# Shaping a nanobody against a bacterial carrier domain

A glutamate projects from a helix of the target, a carrier domain-containing protein from Gammaproteobacteria, and meets a cluster of side chains from one loop of a nanobody. Around it lie hydrophobic and charged residues from neighboring helices and a loop. All structures here are modeled, and every verdict on binding is a prediction drawn from the modeled interface, not a measurement.

Target sequence: MCFKAGNDELDTVKNLMLMALRAAIAQALDVEMDELEPEQRLVEDLAMDADKRAELVELIADTFDGLTLDLDALETIGQIYEAVVLEEFRDLEAQAAATGELAA

Starting nanobody: EVQLVESGGGLVQPGGSLRLSCTTSTSDISFYIMGWYRQAPGKQRELVASISYSGLIKYADSMKGRFTISRDNARNTVFLEMNNLTTEDTAVYYCNALDLDPSFFLYDYWGQGTQVTVSS

Predicted complex (target, then binder):
Amino acid sequence: MCFKAGNDELDTVKNLMLMALRAAIAQALDVEMDELEPEQRLVEDLAMDADKRAELVELIADTFDGLTLDLDALETIGQIYEAVVLEEFRDLEAQAAATGELAA
Amino acid sequence: EVQLVESGGGLVQPGGSLRLSCTTSTSDISFYIMGWYRQAPGKQRELVASISYSGLIKYADSMKGRFTISRDNARNTVFLEMNNLTTEDTAVYYCNALDLDPSFFLYDYWGQGTQVTVSS
């Protein structure tokens, strides 16, 4: 009997990334972390203005090694998660590739 | 439980092409971020391509221009079109479905894998 837990270390990293993202969103939008739901719209439901958008972009970039999202193209909390998850999985692989691709 | 089944792997010569498919009969993939990963012997599993439920696409840098990911939600299927294959593409390719639940556990579902072998 074997559980397919995948890579426990990778699963831990993914969960930490999601917690850090949730904290960054809560901080930038001045809301409680447990108030955040995927369906919430950034502007209409959470009152994101230009200042909060700029802060969120900076917090995400600071938290995720320079990741820059175009928040104008995203409508909801869930879409922020989806964009970060996509980029961070590739970012982990890019970090491994950069370590191995030193210019001669 | 999401049960993912990969198909389309096999033996191909360098420079050849393959199209991998991943489907499920037990869930609706329109609610998942879908991905293709691969693992060559002695190496770590690595992302090949991923596609979100809203259609955002990411490729690993080494795959750019050679591989294309797509999804057909009506057929409950994700595809990976692989062109200009080299021996370094030899690996088991895994389909992955990621369930985003920010209030609960984040859980990946994995297929059993399909072998791709590039050899002359």

Residues are numbered sequentially along each chain, without an antibody numbering scheme. At the start, the nanobody's CDR2 loop surrounds that glutamate, the target's Glu82. CDR1 rests on the target's Val85, the framework on Arg90, and CDR3 on Lys14, Leu18 and Tyr81. Each design makes changes to the incumbent, the best nanobody so far, and is compared with it.

## Design 1: Ser52Tyr

Ser52, in the nanobody's CDR2, packs against the target's Glu82 and hydrogen-bonds to it. With tyrosine here, the design underperforms in silico, and the starting sequence remains the incumbent. The model finds no reliable binding arrangement. Tyrosine retains a hydroxyl, but carries it on a long ring that probably cannot fit where serine does.

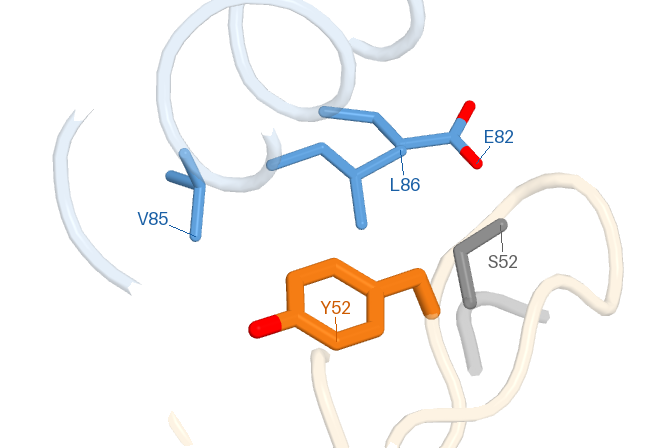
Ser52Tyr near the target's Glu82, Val85 and Leu86, with the old side chain gray, the new one orange and target residues blue. Throughout, dashed lines are the polar contacts of just the one model drawn; a bond that most other predictions lack is treated as absent in the text.

## Design 2: Lys58Trp and Asp108Thr

Lys58 in CDR2 lies against the target's Leu86 and forms a salt bridge with Glu87. Asp108 in CDR3 sits near the target's Asp11, a like charge. The pair of changes is strongly favored by the calculation, and this design becomes the incumbent.

The nanobody shifts. Trp58 packs on the target's Arg90, while Thr108 hydrogen-bonds to Asp11 and Lys14, touches Asp8 and makes a backbone bond with Asn7. The nanobody's Phe104 also reaches the target's Leu36. Relief of charge repulsion and a broad ring against arginine are both plausible benefits, but their shares cannot be separated.

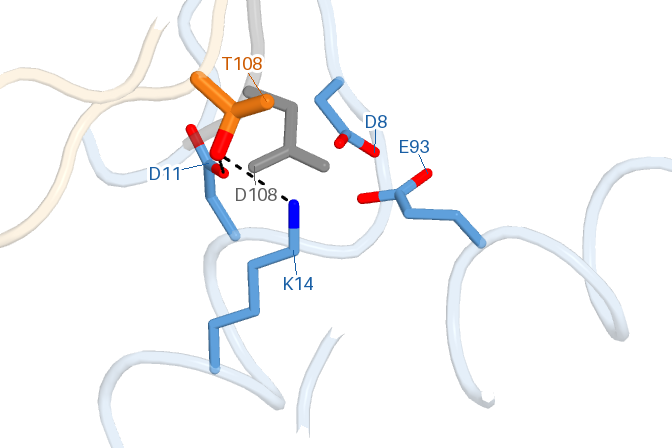
Asp108Thr with the target's Asp8, Asp11, Lys14 and Glu93, the old binder laid onto the new pose.

## Design 3: Leu106Gln

Leu106 in CDR3 nestles against the target's Lys14, Leu18 and Phe89, and its backbone bonds to Asn15. Glutamine is computed to be highly unfavorable and is discarded. No dependable pose emerges, perhaps because a polar amide is a poor replacement for leucine on this largely nonpolar patch.

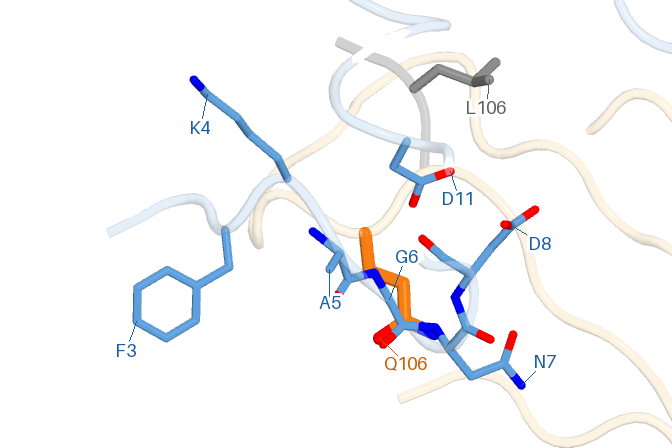
Leu106Gln laid onto the earlier design's pose, with the target's Phe3 through Asp8 and Asp11.

## Design 4: Phe104Leu

The CDR3 residue Phe104 fits among the target's Arg22, Leu36, Glu37, Pro38, Ile77 and Tyr81. Leucine underperforms by a wide margin in silico, so phenylalanine stays. The model cannot place this variant with confidence. Since leucine is also hydrophobic, the pocket appears to call for the size or flat face of the ring.

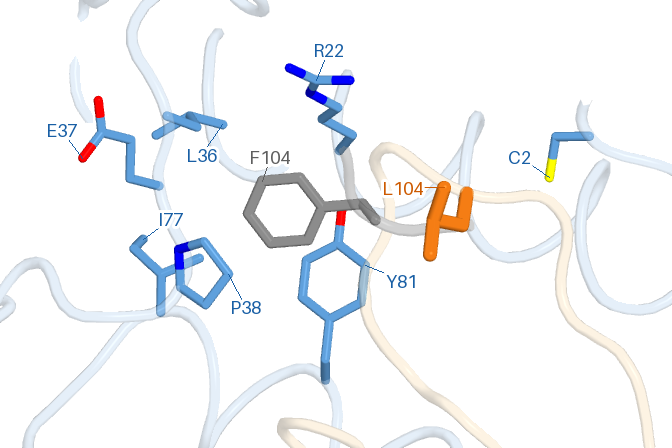
Phe104Leu laid onto the earlier design's pose, with target residues including Arg22, Leu36, Pro38, Ile77 and Tyr81.

## Design 5: Ser54Thr and Leu98Val

Ser54 in CDR2 hydrogen-bonds to the target's Glu82 through both backbone and side chain. Leu98 in CDR3 only grazes the target's Val85 and Phe89. The calculation disfavors the combination, and the incumbent stands.

Thr54 keeps the side-chain bond but lacks the backbone one, Val98 no longer reaches Phe89, and the nanobody's Thr108 loses its bond to the target's Lys14. Any of these small losses could contribute.

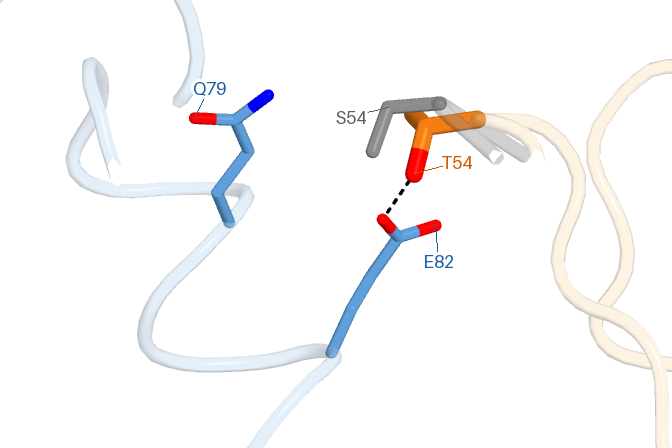
Ser54Thr beside the target's Gln79 and Glu82.

## Design 6: Asp99Tyr

Asp99 lies in CDR3 and has no persistent contact with the target. Tyrosine outperforms it in silico and is carried forward. The contacts do not explain why: Tyr99 makes no lasting contact either, and the nanobody's Thr108 and Trp110 let go of the target's Asp8. Removing a negative charge near an acidic target, or altering the loop's conformation, might be responsible.

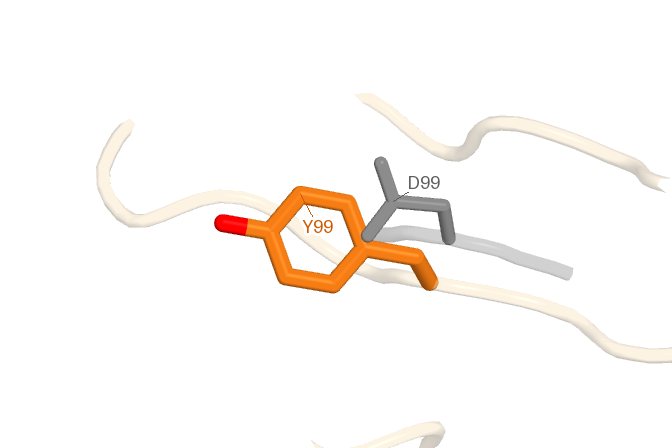
Asp99Tyr, with no target residue close enough to be drawn.

## Design 7: Tyr53His and Ser54Asp

In CDR2, Tyr53 brushes the target's Glu82, while Ser54 hydrogen-bonds to it. This design is computed to be unfavorable and is set aside.

The pose moves, and although His53 gains a bond to Glu82, Asp54 merely skims the target's Gln79. The nanobody's Ser52 and Tyr32 also lose their hold on Glu82. Replacing a hydrogen-bond donor with a carboxylate beside a glutamate is a likely cause, though it is not tested alone.

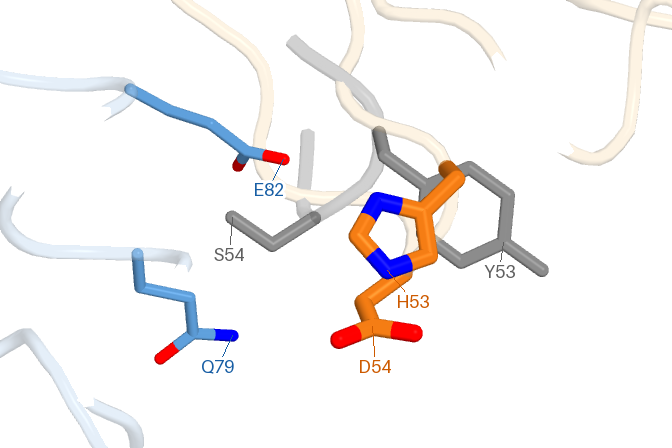
Tyr53His and Ser54Asp with the target's Gln79 and Glu82.

## Design 8: Ser54Leu and Leu100Met

Ser54 supplies hydrogen bonds to the target's Glu82, and Leu100 in CDR3 leans on the target's Tyr81. Together the changes are heavily disfavored by the calculation, and neither is kept. No convincing complex forms in the model. Leucine lacks serine's hydroxyl and may crowd the glutamate, but the more flexible methionine could share the blame.

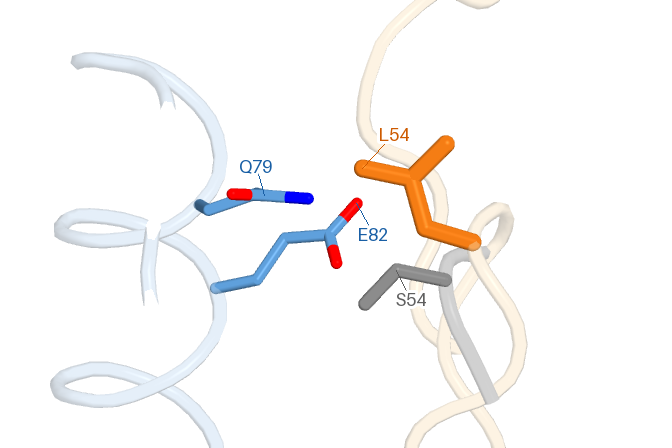
Ser54Leu next to the target's Gln79 and Glu82.

## Design 9: Tyr53Lys and Phe104Ile

Tyr53 makes only glancing contact with the target's Glu82, whereas Phe104 fills the pocket between the target's Arg22, Pro38 and Tyr81. The design underperforms severely in silico and is dropped. Its placement on the target is uncertain. This echoes Phe104Leu and suggests that loss of the ring is enough, leaving the lysine's effect unknown.

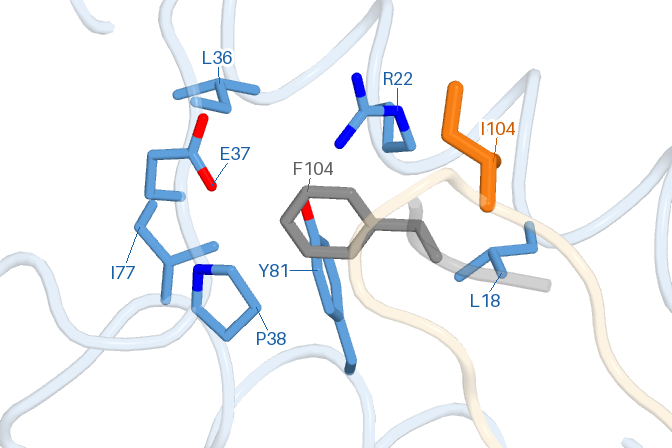
Phe104Ile with the target's Leu18, Arg22, Leu36, Glu37, Pro38, Ile77 and Tyr81.

## Design 10: Tyr32Leu and Pro102Met

Tyr32 in CDR1 covers the target's Gly78, Tyr81 and Glu82. Pro102 in CDR3 just reaches the target's Pro38. The calculation favors the new pair by a large margin, making this design the incumbent.

Leu32 retains Tyr81 and Glu82 and trades Gly78 for Val85, while Met102 lies across Glu37 and Pro38. The nanobody's Leu106 slips off the target's Lys14. A closer nonpolar fit along the helix, added contact with the loop, or both may account for the gain.

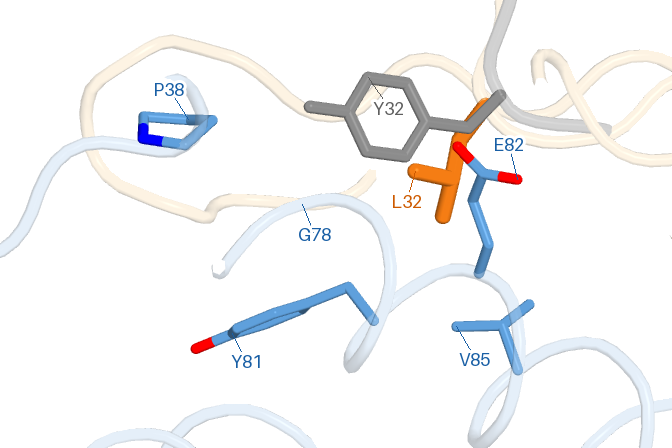
Tyr32Leu with the target's Pro38, Gly78, Tyr81, Glu82 and Val85.

## Design 11: Ser103Glu and Phe105Gln

Within CDR3, the backbone of Ser103 bonds to the target's Arg22, and Phe105 rests on the target's Asn15. The computed result is essentially unchanged, so the incumbent is retained. Glu103 preserves the backbone bond, which needs no particular side chain. Gln105 has little contact with Asn15, suggesting that the ring there contributes modestly at most.

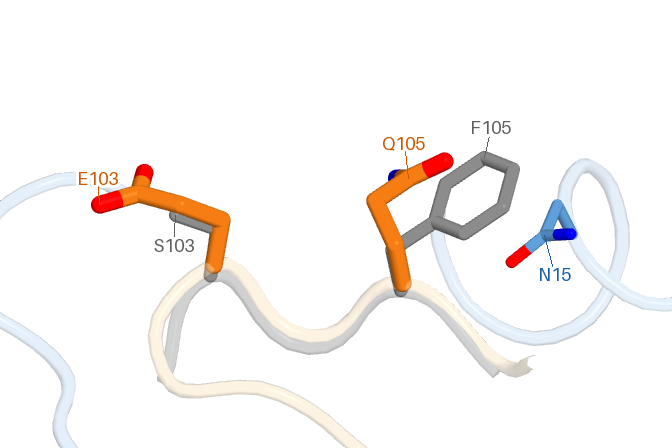
Ser103Glu and Phe105Gln near the target's Asn15.

## Design 12: Met102Leu

Met102 spans Glu37 and Pro38 in the target's loop. Leucine performs about equally in silico and is not adopted. It keeps Pro38 but loses Glu37, so methionine's extra reach seems dispensable.

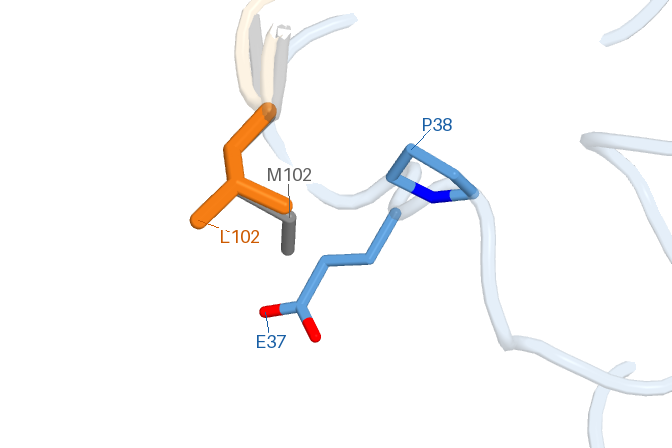
Met102Leu beside the target's Glu37 and Pro38.

## Design 13: Leu106Arg

In the incumbent, Leu106 contacts the target's Leu18 and Phe89, with a backbone bond to Asn15. Arginine is disfavored by the calculation, and leucine remains.

Arg106 still lies along Leu18 and Phe89, hydrogen-bonds to Asn15 and adds a salt bridge with the target's Asp11. However, its charge approaches the target's Lys14, and the nanobody's Thr108 loses its own bond to Asp11. The new bridge probably fails to repay these costs and that of placing a polar group on a hydrophobic patch.

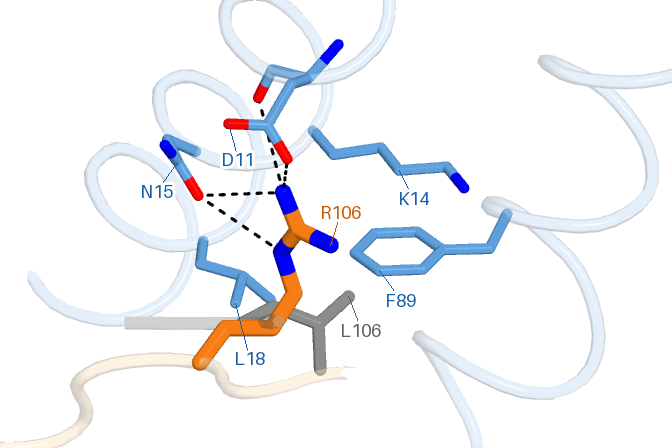
Leu106Arg among the target's Asp11, Lys14, Asn15, Leu18 and Phe89.

## Design 14: Ser52Pro

Ser52 offers its hydroxyl to the target's Glu82. Proline is computed to be unfavorable, leaving the incumbent in place. Pro52 touches Glu82 but cannot donate a hydrogen bond. The backbones of the nanobody's Tyr53 and Gly55 bond to the glutamate instead, while Leu56 leaves the target's Ala83. As with tyrosine, the site seems to prefer a small, well-placed hydroxyl.

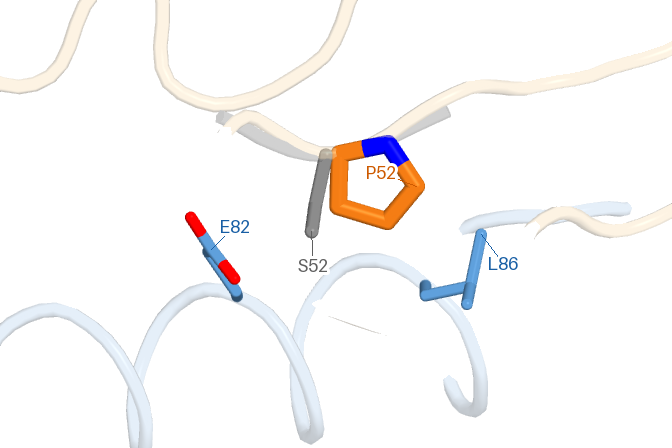
Ser52Pro with the target's Glu82 and Leu86.

## Design 15: Ser52Asn and Leu106Ile

Ser52 is bonded to the target's Glu82, and Leu106 bridges the target's Leu18 and Phe89. In silico, the design underperforms badly, and both changes are abandoned.

Asn52 touches Glu82 without a hydrogen bond. Ile106, branched closer to the backbone, keeps Leu18 but misses Phe89. The nanobody's Leu32 also parts from the target's Tyr81. Both changes plausibly do harm, in unknown proportions.

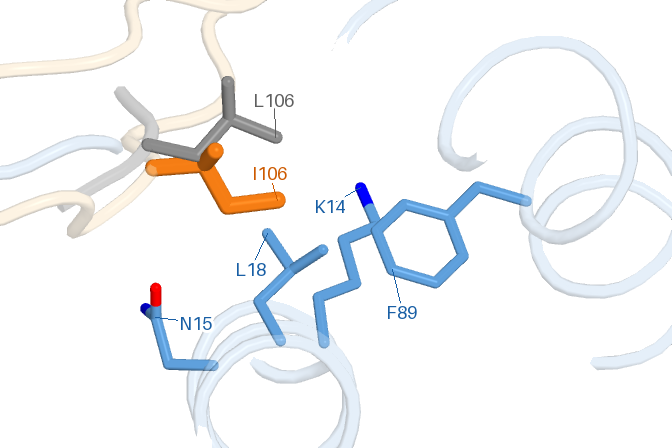
Leu106Ile with the target's Lys14, Asn15, Leu18 and Phe89.

## Design 16: Tyr53Met and Met102Gly

Tyr53 lies at the fringe of the target's Glu82, and Met102 covers the target's Glu37 and Pro38. The calculation shows no clear preference, and the incumbent holds.

Met53 is as peripheral as tyrosine, and Gly102 only skirts the target's Leu36 and Pro38. That the side chain at 102 can go hints that Leu32 supplied much of the gain in design 10, although no variant isolates it.

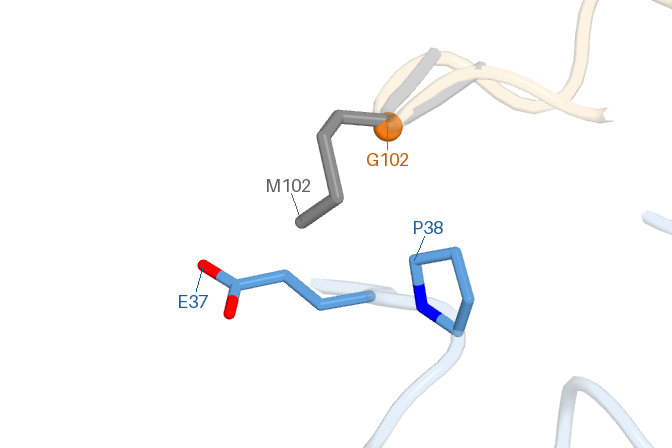
Met102Gly beside the target's Glu37 and Pro38.

## Design 17: Ile51Gly and Met102Leu

Ile51 in CDR2 lightly touches the target's Leu86, while Met102 meets the target's Glu37 and Pro38. The changes are computed to be roughly neutral and are not carried forward. Gly51 has no lasting target contact, and Leu102 again touches Pro38. Ile51 seems to add little to the interface, though its removal could still affect the nanobody's folding.

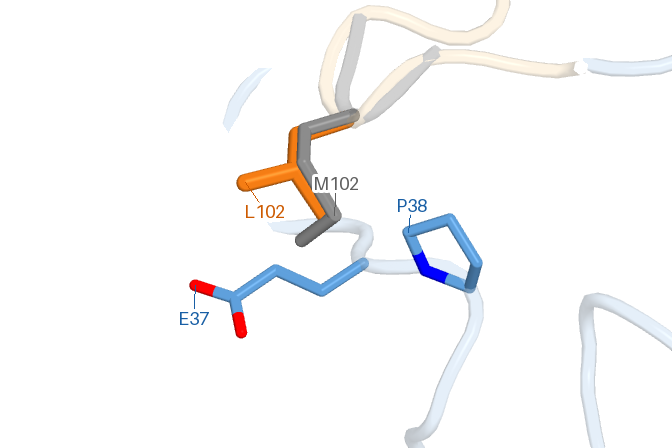
Met102Leu with the target's Glu37 and Pro38.

## Design 18: Phe104Ser and Phe105Gly

Phe104 occupies the target's pocket beside Tyr81, and Phe105 lies on the target's Asn15. Removing both rings is disfavored by the calculation, so both stay.

Ser104 is out of the pocket and only brushes Asn15, while Gly105 grazes Asn15 and Leu18. The nanobody's Ser103 and Thr108 lose their bonds to the target, and new contacts from its Gln39 and Leu98 apparently do not compensate. The vacated pocket is the likeliest cause, though the contacts do not show why the penalty is milder than for leucine.

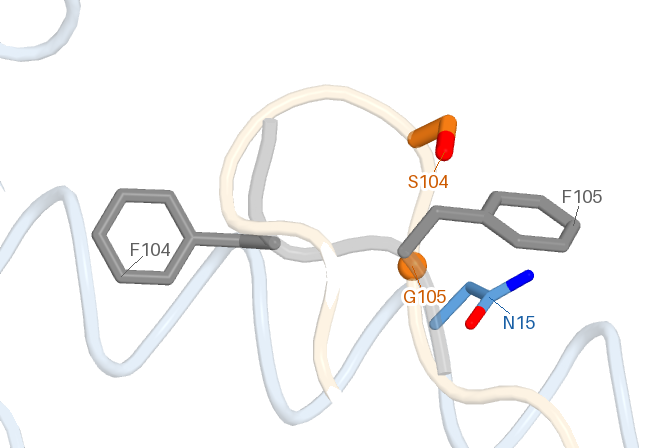
Phe104Ser and Phe105Gly near the target's Asn15, the old binder laid onto the new pose.

## Design 19: Leu32Gly and Leu100His

Leu32 packs along the target's Tyr81, Glu82 and Val85, and Leu100 also meets Tyr81. This design is computed to be very unfavorable and is rejected.

Gly32 offers just a backbone bond to Glu82. His100 still contacts Tyr81, and the nanobody's Phe31 moves onto the target's Pro38, Gly78 and Tyr81. Lost nonpolar packing at 32 is a reasonable explanation, but the more polar histidine may contribute.

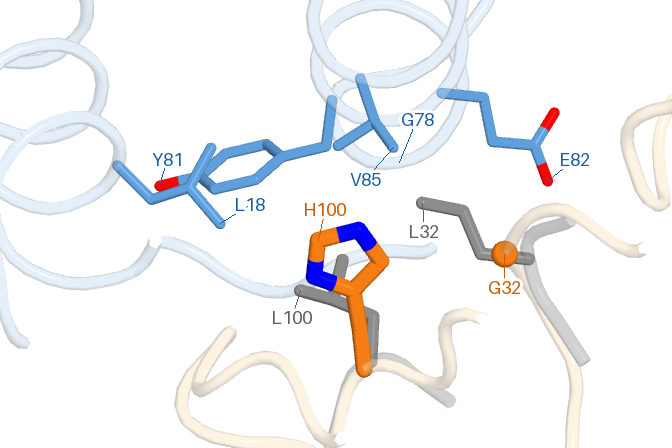
Leu32Gly and Leu100His with the target's Leu18, Gly78, Tyr81, Glu82 and Val85.

## The resulting nanobody

The best overall is design 10, which carries Tyr32Leu, Lys58Trp, Asp99Tyr, Pro102Met and Asp108Thr. It greatly outperforms the starting nanobody in silico, and its interface is predicted with confidence.

Final sequence: EVQLVESGGGLVQPGGSLRLSCTTSTSDISFLIMGWYRQAPGKQRELVASISYSGLIWYADSMKGRFTISRDNARNTVFLEMNNLTTEDTAVYYCNALYLDMSFFLYTYWGQGTQVTVSS

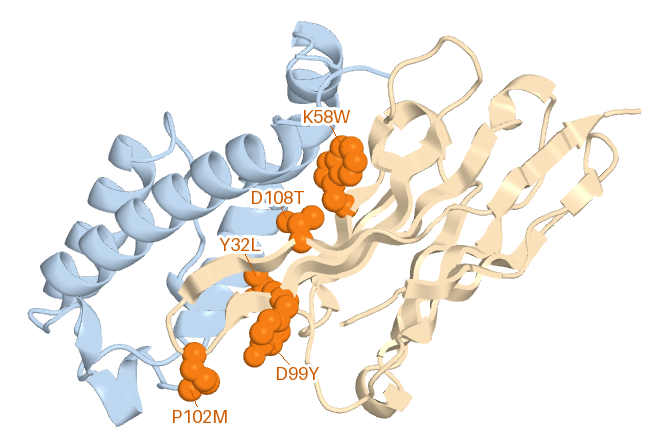
The final complex, with the target pale blue, the binder pale orange and side chains that differ from the start as orange spheres.

## What the target asks of a binder

The predictions favor two hydrophobic anchors in CDR3: phenylalanine at 104, in the pocket lined by the target's Arg22, Leu36, Pro38, Ile77 and Tyr81, and leucine at 106, against the target's Leu18 and Phe89. Around the target's Glu82, they favor small hydroxyl donors, the serines at 52 and 54, although 54 is only ever changed alongside another position.

Paired changes also support leucine at 32 along the target's Tyr81 and Val85, tryptophan at 58 against Leu86 and Arg90, and neutral, hydrogen-bonding threonine at 108 beside Asp11 and Lys14. Tyrosine is favored over aspartate at 99 without any steady contact. Binder positions 51, 53, 102, 103 and 105 appear tolerant of at least some substitutions.

The calculations argue against smaller, nonaromatic residues at 104, polar or charged ones at 106, and replacing the serine at 52. They also suggest keeping acidic side chains away from the target's Asp11 and Glu82. An added salt bridge or hydrogen bond is not predicted to pay when it displaces well-fitted contacts already in place.